Scientist: The target is protease synthase and sporulation negative regulatory protein PAI 1, from Enterobacterales: MFTVRQATLADAALVSDIGIRTYQAHFGELWRYPAELAAFLAQNFSMPVVSQTLQDPAVCWLLCHKAERLIGYARLNLDSLLAPTQTRGAELQKIYFLPGYAGSGYGQRLFEQVQQRAIDRRQKTLWLEVLQRNTDAQRFYRRQGLQICGETCYTSAQGSIGIWYMSKTL

The starting design is a 77-residue minibinder: MTKKELMKKFLKEMLEHFREFMEANGLDEEELAKEFIEYFEKKEDEVETEEEIEELLFEFFYEFVKRNGVEYSALRQ

The two are predicted to dock like this:
């Protein structure tokens, strides 16, 4: 049974855990320095950081379970500035599943819940950033009704990373 | 090597690692180095191993980037 619920402050440890586990599973082996990854994970998923965001009324963390097993999560930032249009809307800032759980329509089901919560919170747009090289994710977002509305580029130690902004009207 | 010598070695390596990122975002390499050395002097007694020194350095780097209004984009989907 697949379920989605919004996390509360009491879930800080679960949010921290699933964030770290999914990140390590998808990207951990690509980091040159283990200390660099450790510092990054602490900055983004430590208990103090997660707790602060769980207390922010503009931040919504969603937890996904298959039966009683936590398998994924999403983070939604409300009233978030979409730079290409200079408007504010719901930003899907994170969406990840543990390996082995990306199939069987779970991504679609979680996305539908993200969208409904944005609507319930009176957001006029839903938007996200996606890597230009991640064509599978882009196809998925286009099926959800999102369209490219701009671009940006972030640099990292490994070079330039091209990013699409994608959005839809709710 | 002393803790300070290790710190300076790792600081040099980290700066080389992030040089292109810092240049692209207008971040001052000399300013970061100066601030970290001052920070390390306050934290030296709290760190003992090479790994701890490296972790302190990368943690400081991420905070420096954030404090300057720059987003460091890690790998993602």
């Amino acid at each position: 049974m697949f379920t989605v619920r919004q996390a509360t402050l009491a879930d800080a440890a679960l949010v921290s855990d699933i964030g770290i586990r999914t990140y390590q599973a998808h990207f951990g082996e690509l980091w040159r320095y283990p200390a660099e990854l450790a510092a990054f994970l602490a900055q983004n998923f430590s208990m103090p950081v997660v707790s602060q965001t769980l207390q922010d009324p503009a931040v919504c963390w969603l937890l996904c379970h298959k039966a009683e097993r936590l398998i994924g999560y999403a983070r939604l930032n409300l009233d978030s500035l979409l730079a290409p249009t200079q408007t504010r809307g719901a930003e899907l800032q994170k969406i990840y599943f543990l390996p082995g759980y990306a199939g069987s329509g779970y991504g679609q089901r979680l996305f539908e819940q993200v969208q409904q919560r944005a609507i319930d919170r009176r957001q006029k747009t839903l938007w996200l950033e996606v890597l230009q090289r991640n064509t599978d994710a882009q196809r998925f977002y286009r099926r959800q009704g999102l369209q490219i509305c701009g671009e940006t580029c972030y640099t990292s130690a490994q070079g330039s990373i091209g990013i699409w902004y994608m959005s839809k009207t709710l | 090597m002393t803790k300070k010598e290790l710190m300076k070695k790792f600081l040099k390596e980290m700066l080389e690692h992030f040089r292109e990122f810092m240049e692209a975002n207008g971040l001052d390499e000399e300013e970061l180095a100066k601030e970290f050395i001052e920070y390390f002097e306050k934290k030296e007694d709290e760190v003992e191993t090479e790994e701890e020194i490296e972790e302190l350095l990368f943690e400081f780097f991420y905070e420096f980037v954030k404090r300057n209004g720059v987003e460091y984009s890690a790998l993602r989907q």

How does it sit?

Colleague: Every structure and effect here is predicted, and none is measured. The binder's first helix lies against target Y33, E36 and the loop around S156. Its third helix meets the target helix spanning A35 to Q43, and its tail, residues 72 to 77, reaches target residues including Y23, W31, E129 and Y154.

Scientist: The first trial is S73K, at a tail serine resting against target Y154. Will it let the binder engage the target more strongly?

Colleague: Yes, more strongly, by prediction, so K73 is kept. Lysine meets the same tyrosine, and the contacts in this model don't explain the gain.

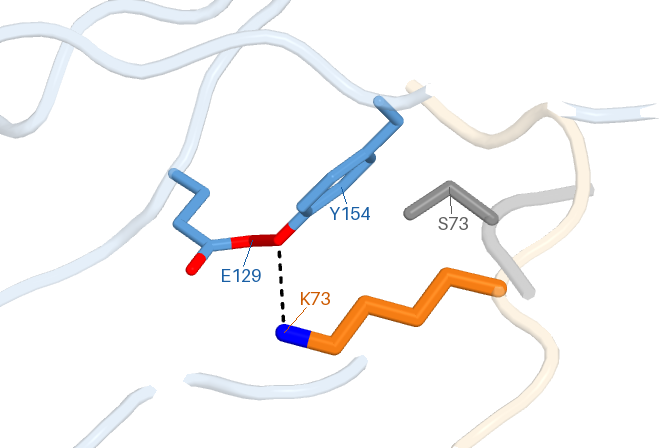
S73K beside target E129 and Y154, with the old side chain gray, the new one orange and target residues blue. Each close-up shows one of several predicted models, with close polar atoms joined by dashes; a bond that most other predictions lack is treated as absent in the text.

Scientist: Binder F58 touches target Y33, A35 and E36. Binder L75 touches target F27, L30, Q158 and I161, and its backbone hydrogen-bonds to Y23. How would you categorise F58A with L75A?

Colleague: Strongly affinity-reducing in the prediction, and neither swap stays. The binder can't be placed reliably. Trimming both large side chains probably removes important nonpolar contact, though their shares can't be separated.

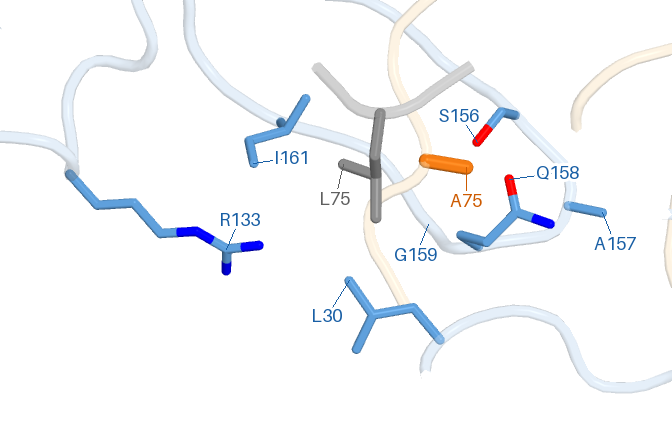
L75A, laid onto the earlier design's pose, with target L30, Q158 and I161.

Scientist: Were the binder to carry E55L, at a third-helix glutamate touching target A35, how would it fare?

Colleague: Likely better than the best design so far, and it carries forward. Leucine settles against target A38 and A39, whose methyl groups plausibly suit a nonpolar neighbour better than a charged one.

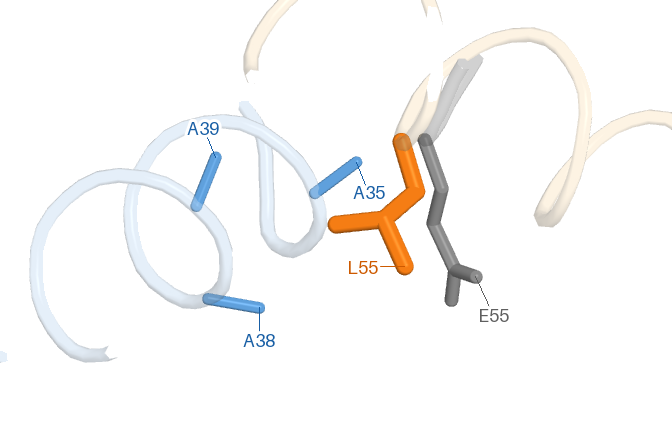
E55L with target A35, A38 and A39.

Scientist: Could you tell me whether F58I improves affinity? It replaces the ring lying against target Y33, A35 and E36.

Colleague: No, predicted affinity drops sharply, so F58 stays. No dependable bound arrangement emerges. Isoleucine is also hydrophobic, which suggests that this site needs the flat shape or reach of phenylalanine.

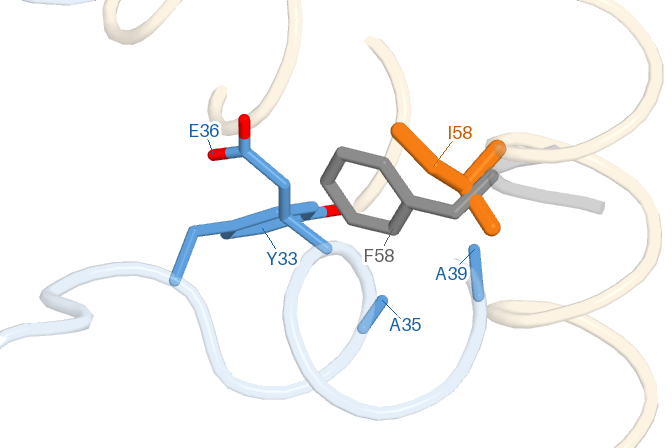
F58I with target Y33, A35, E36 and A39.

Scientist: In the tail, Y72 touches target F40 and S156 and hydrogen-bonds to the backbone of A157. Does the Y72L variant bind more tightly?

Colleague: No, computed binding is weaker, and Y72 remains. Leucine only grazes target F40 and Y154, while binder H17 loses its packing against target R32 and E36. Shorter and lacking a hydroxyl, leucine probably can't span the gap between the target's helix and loop.

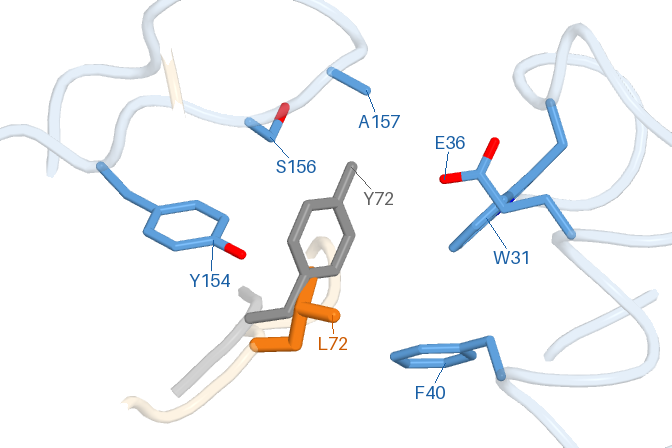
Y72L with target F40, Y154, S156 and A157.

Scientist: Binder L55 covers target A38 and A39, and binder L75 meets target Y23, F27 and L30. Will L55A with L75I strengthen the engagement?

Colleague: No, it is expected to weaken, so both leucines stay. Isoleucine preserves the contacts at 75, but alanine at 55 only brushes target A35. That points to lost coverage of the target's alanines, although neither swap is tested alone.

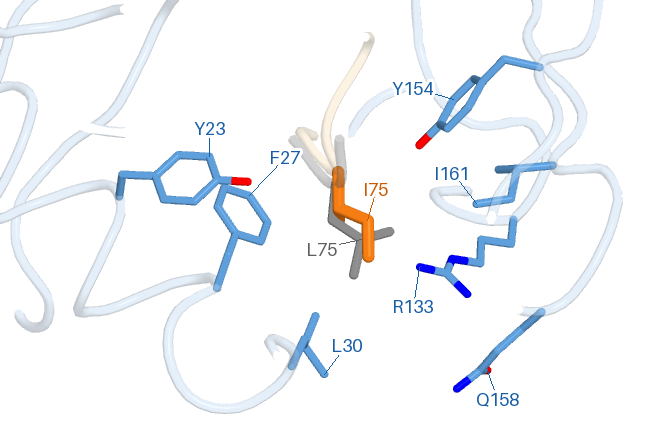
L75I with target Y23, F27 and L30.

Scientist: Categorise E20D with Y72N. Binder E20 rests on target T155, and binder Y72 still reaches target F40, S156 and A157.

Colleague: Affinity-reducing by a large predicted margin, and both are dropped. There is no trustworthy placement to read contacts from. Since leucine at 72 also does worse, losing the ring is a reasonable suspect, but E20D may contribute.

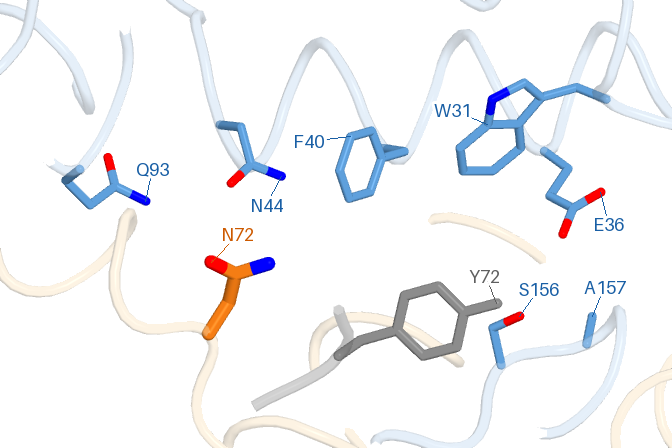
Y72N, laid onto the earlier design's pose, with target F40, S156 and A157.

Scientist: Binder Y62 touches target A39, F40 and Q43 and hydrogen-bonds to the E36 backbone. Binder L75 still meets target Y23, F27 and L30. How would Y62F with L75Y fare?

Colleague: Likely better than the best design so far, and both are kept. Binder F62 lies against target E36, A39 and F40, with its backbone bonded to Q43. Binder Y75 retains leucine's partners, adds target W31 and Q158, and hydrogen-bonds to the L30 backbone. A ring with a polar tip may fill this aromatic patch better, but the credit belongs to the pair.

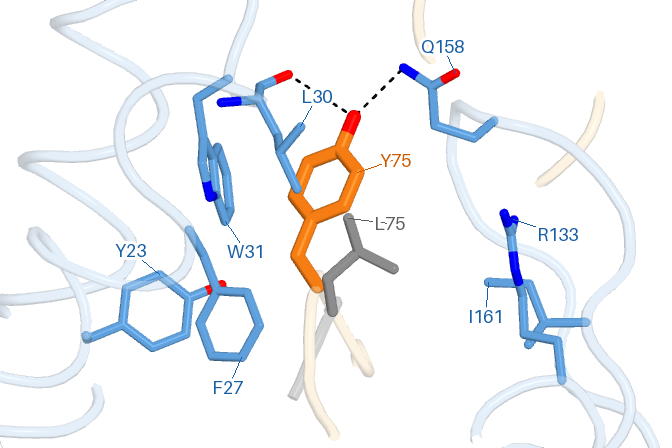
L75Y with target Y23, F27, L30, W31 and Q158.

Scientist: Binder K73 now forms a salt bridge with target E129 while touching Y154, and binder F58 sits against target Y33, A35 and E36. Does F58W with K73R improve affinity?

Colleague: No, modelled affinity falls steeply, so neither is adopted. Both new residues keep the old partners, and position 73 even adds a backbone hydrogen bond to target Y154, so the contacts don't explain the fall. Tryptophan may be too bulky, but this trial doesn't isolate it.

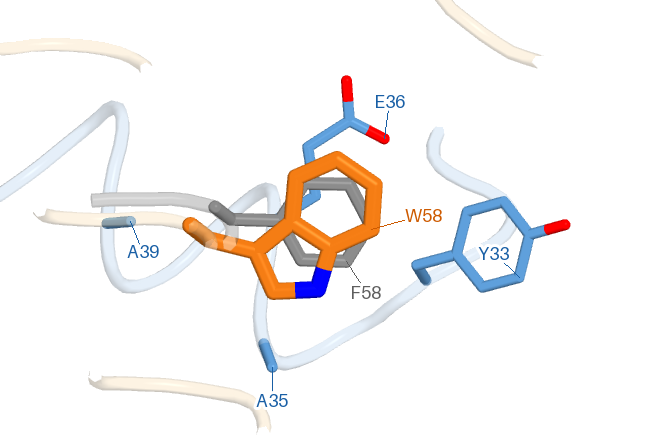
F58W with target Y33, A35, E36 and A39.

Scientist: On the binder's first helix, A24 touches target T155. Does the A24Q variant bind more tightly?

Colleague: No, predicted binding is essentially unchanged, and A24 stays. Glutamine adds a hydrogen bond to target T155, which perhaps only repays the cost of shedding water and fixing a flexible side chain in place.

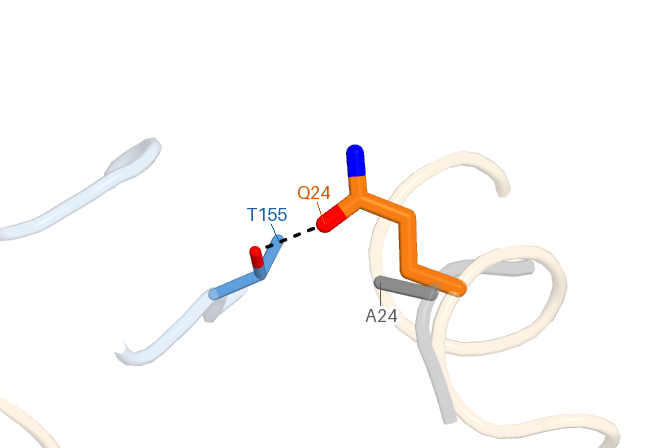
A24Q with target T155.

Scientist: Will A74G, at a tail alanine against target W31 and F40, let the binder engage more strongly?

Colleague: Yes, more strongly in the prediction, and G74 carries forward. Its backbone hydrogen-bonds to target Y154. Binder Y72 also gains contact with target W31, and binder Q77 bonds to the backbone of target I95. Glycine's small size and flexibility may let the tail settle better.

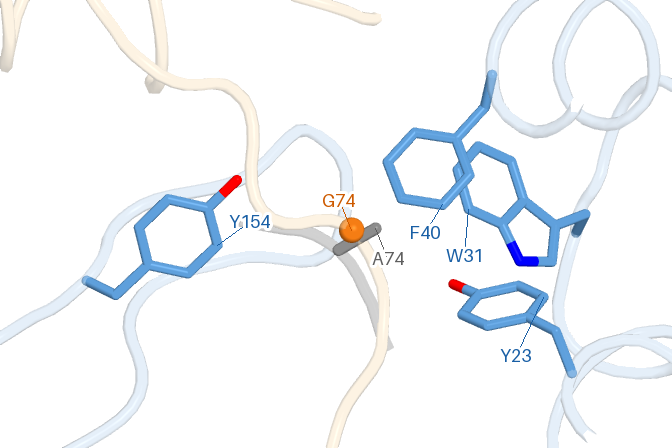
A74G with target Y23, W31, F40 and Y154.

Scientist: Binder F18 lies against target E36 and A157, while binder E20 now just skims target T155 and G159. How would you categorise F18Q with E20L?

Colleague: Affinity-enhancing, as computed, and both are kept. Binder Q18 hydrogen-bonds to target E36, and binder L20 lightly brushes target T155 through G159. Binder F21 also shifts from target T155 to Y154. An amide plausibly suits the glutamate better than a nonpolar ring does, though either swap could drive the gain.

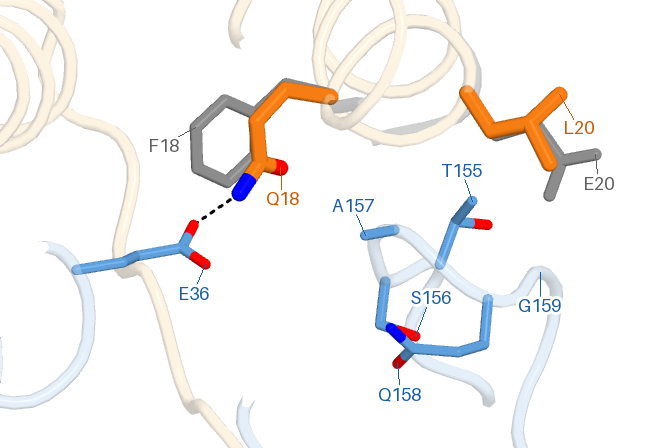
F18Q and E20L with target E36 and T155 through G159.

Scientist: In this design, binder G74 has only faint contact with target Y23, W31, F40 and Y154. How would G74F fare?

Colleague: Likely worse than the best design so far, so glycine stays. Phenylalanine meets target W31 and makes a backbone hydrogen bond to Y23, but binder Y75 loses its bond to the target L30 backbone. With alanine also behind glycine, a side chain here may disturb how the tail sits.

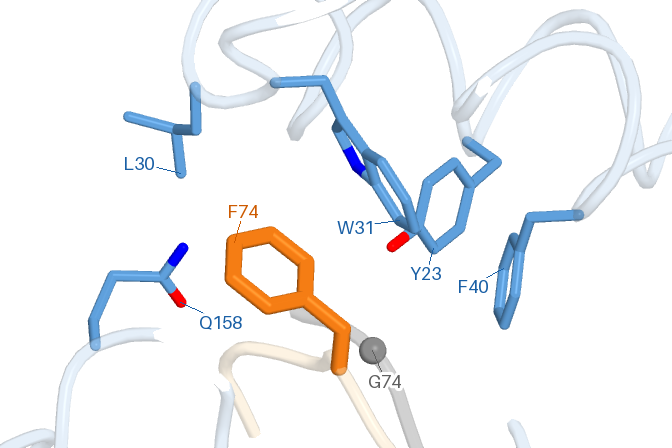
G74F with target Y23, L30, W31 and F40.

Scientist: Could you tell me whether L20Q, at the leucine skimming target T155 through G159, improves affinity?

Colleague: No, predicted affinity is steady, and L20 remains. Glutamine is just as loosely engaged with that stretch. Binder H17 gains contact with target A157, while binder Q77 loses its backbone bond to target L131. Position 20 seems not to need a hydrophobic side chain.

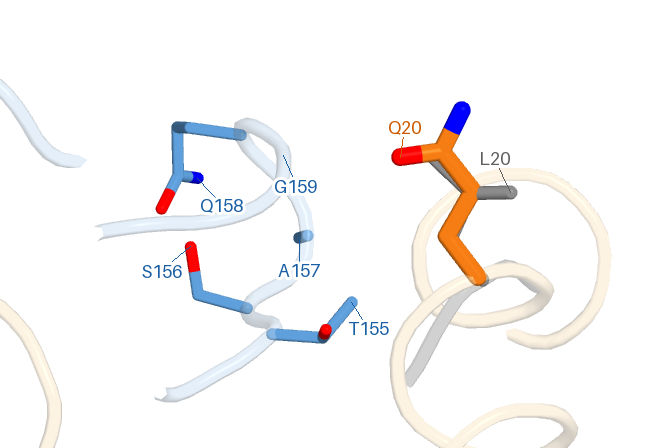
L20Q with target T155 through G159.

Scientist: L20A shortens that same leucine, and F21Q replaces the binder ring against target Y154. Does a variant with both bind more tightly?

Colleague: No, binding is expected to be weaker, and neither is kept. Binder A20 only grazes target T155, and binder Q21 lies against target T155 and S156 instead of Y154. Losing the contact between aromatic rings is a plausible cause, though the alanine may matter too.

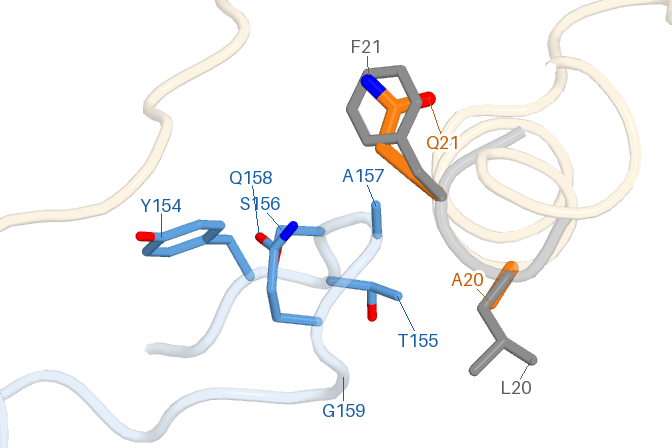
F21Q and L20A with target Y154 through G159.

Scientist: Which design comes out best overall?

Colleague: The one carrying F18Q, E20L, E55L, Y62F, S73K, A74G and L75Y. It is predicted to do far better than the start, with a confidently modelled interface: MTKKELMKKFLKEMLEHQRLFMEANGLDEEELAKEFIEYFEKKEDEVETEEEIELLLFEFFFEFVKRNGVEYKGYRQ

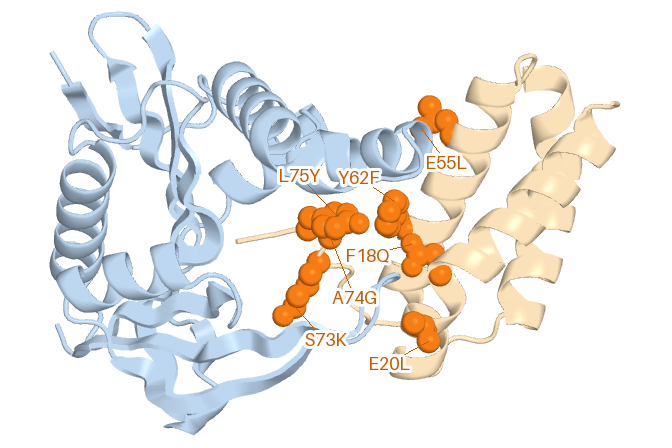
The whole final complex, with the target pale blue, the binder pale orange and side chains that differ from the start as orange spheres.

Scientist: So what does this target want from a binder?

Colleague: The predictions favor a nonpolar face on the third helix, with L55, F58 and F62 covering the target from Y33 to F40. On the first helix, they favor hydrogen-bonding H17 and Q18 toward target E36, and the ring of F21 against target Y154. Binder positions 20 and 24 each accept glutamine with little change.

In the tail, they favor Y72 against target F40, positive K73 and R76 near target E129, glycine at 74, and Y75 among target F27, L30 and W31. Support for binder Q18, F21, F62 and Y75 comes from paired swaps, and that for H17 and R76 from contacts alone.

They disfavor isoleucine at 58 most clearly, and also leucine at 72, phenylalanine at 74 and glutamate at 55. The pairs most worth avoiding are F58A with L75A, E20D with Y72N, and the seemingly conservative F58W with K73R.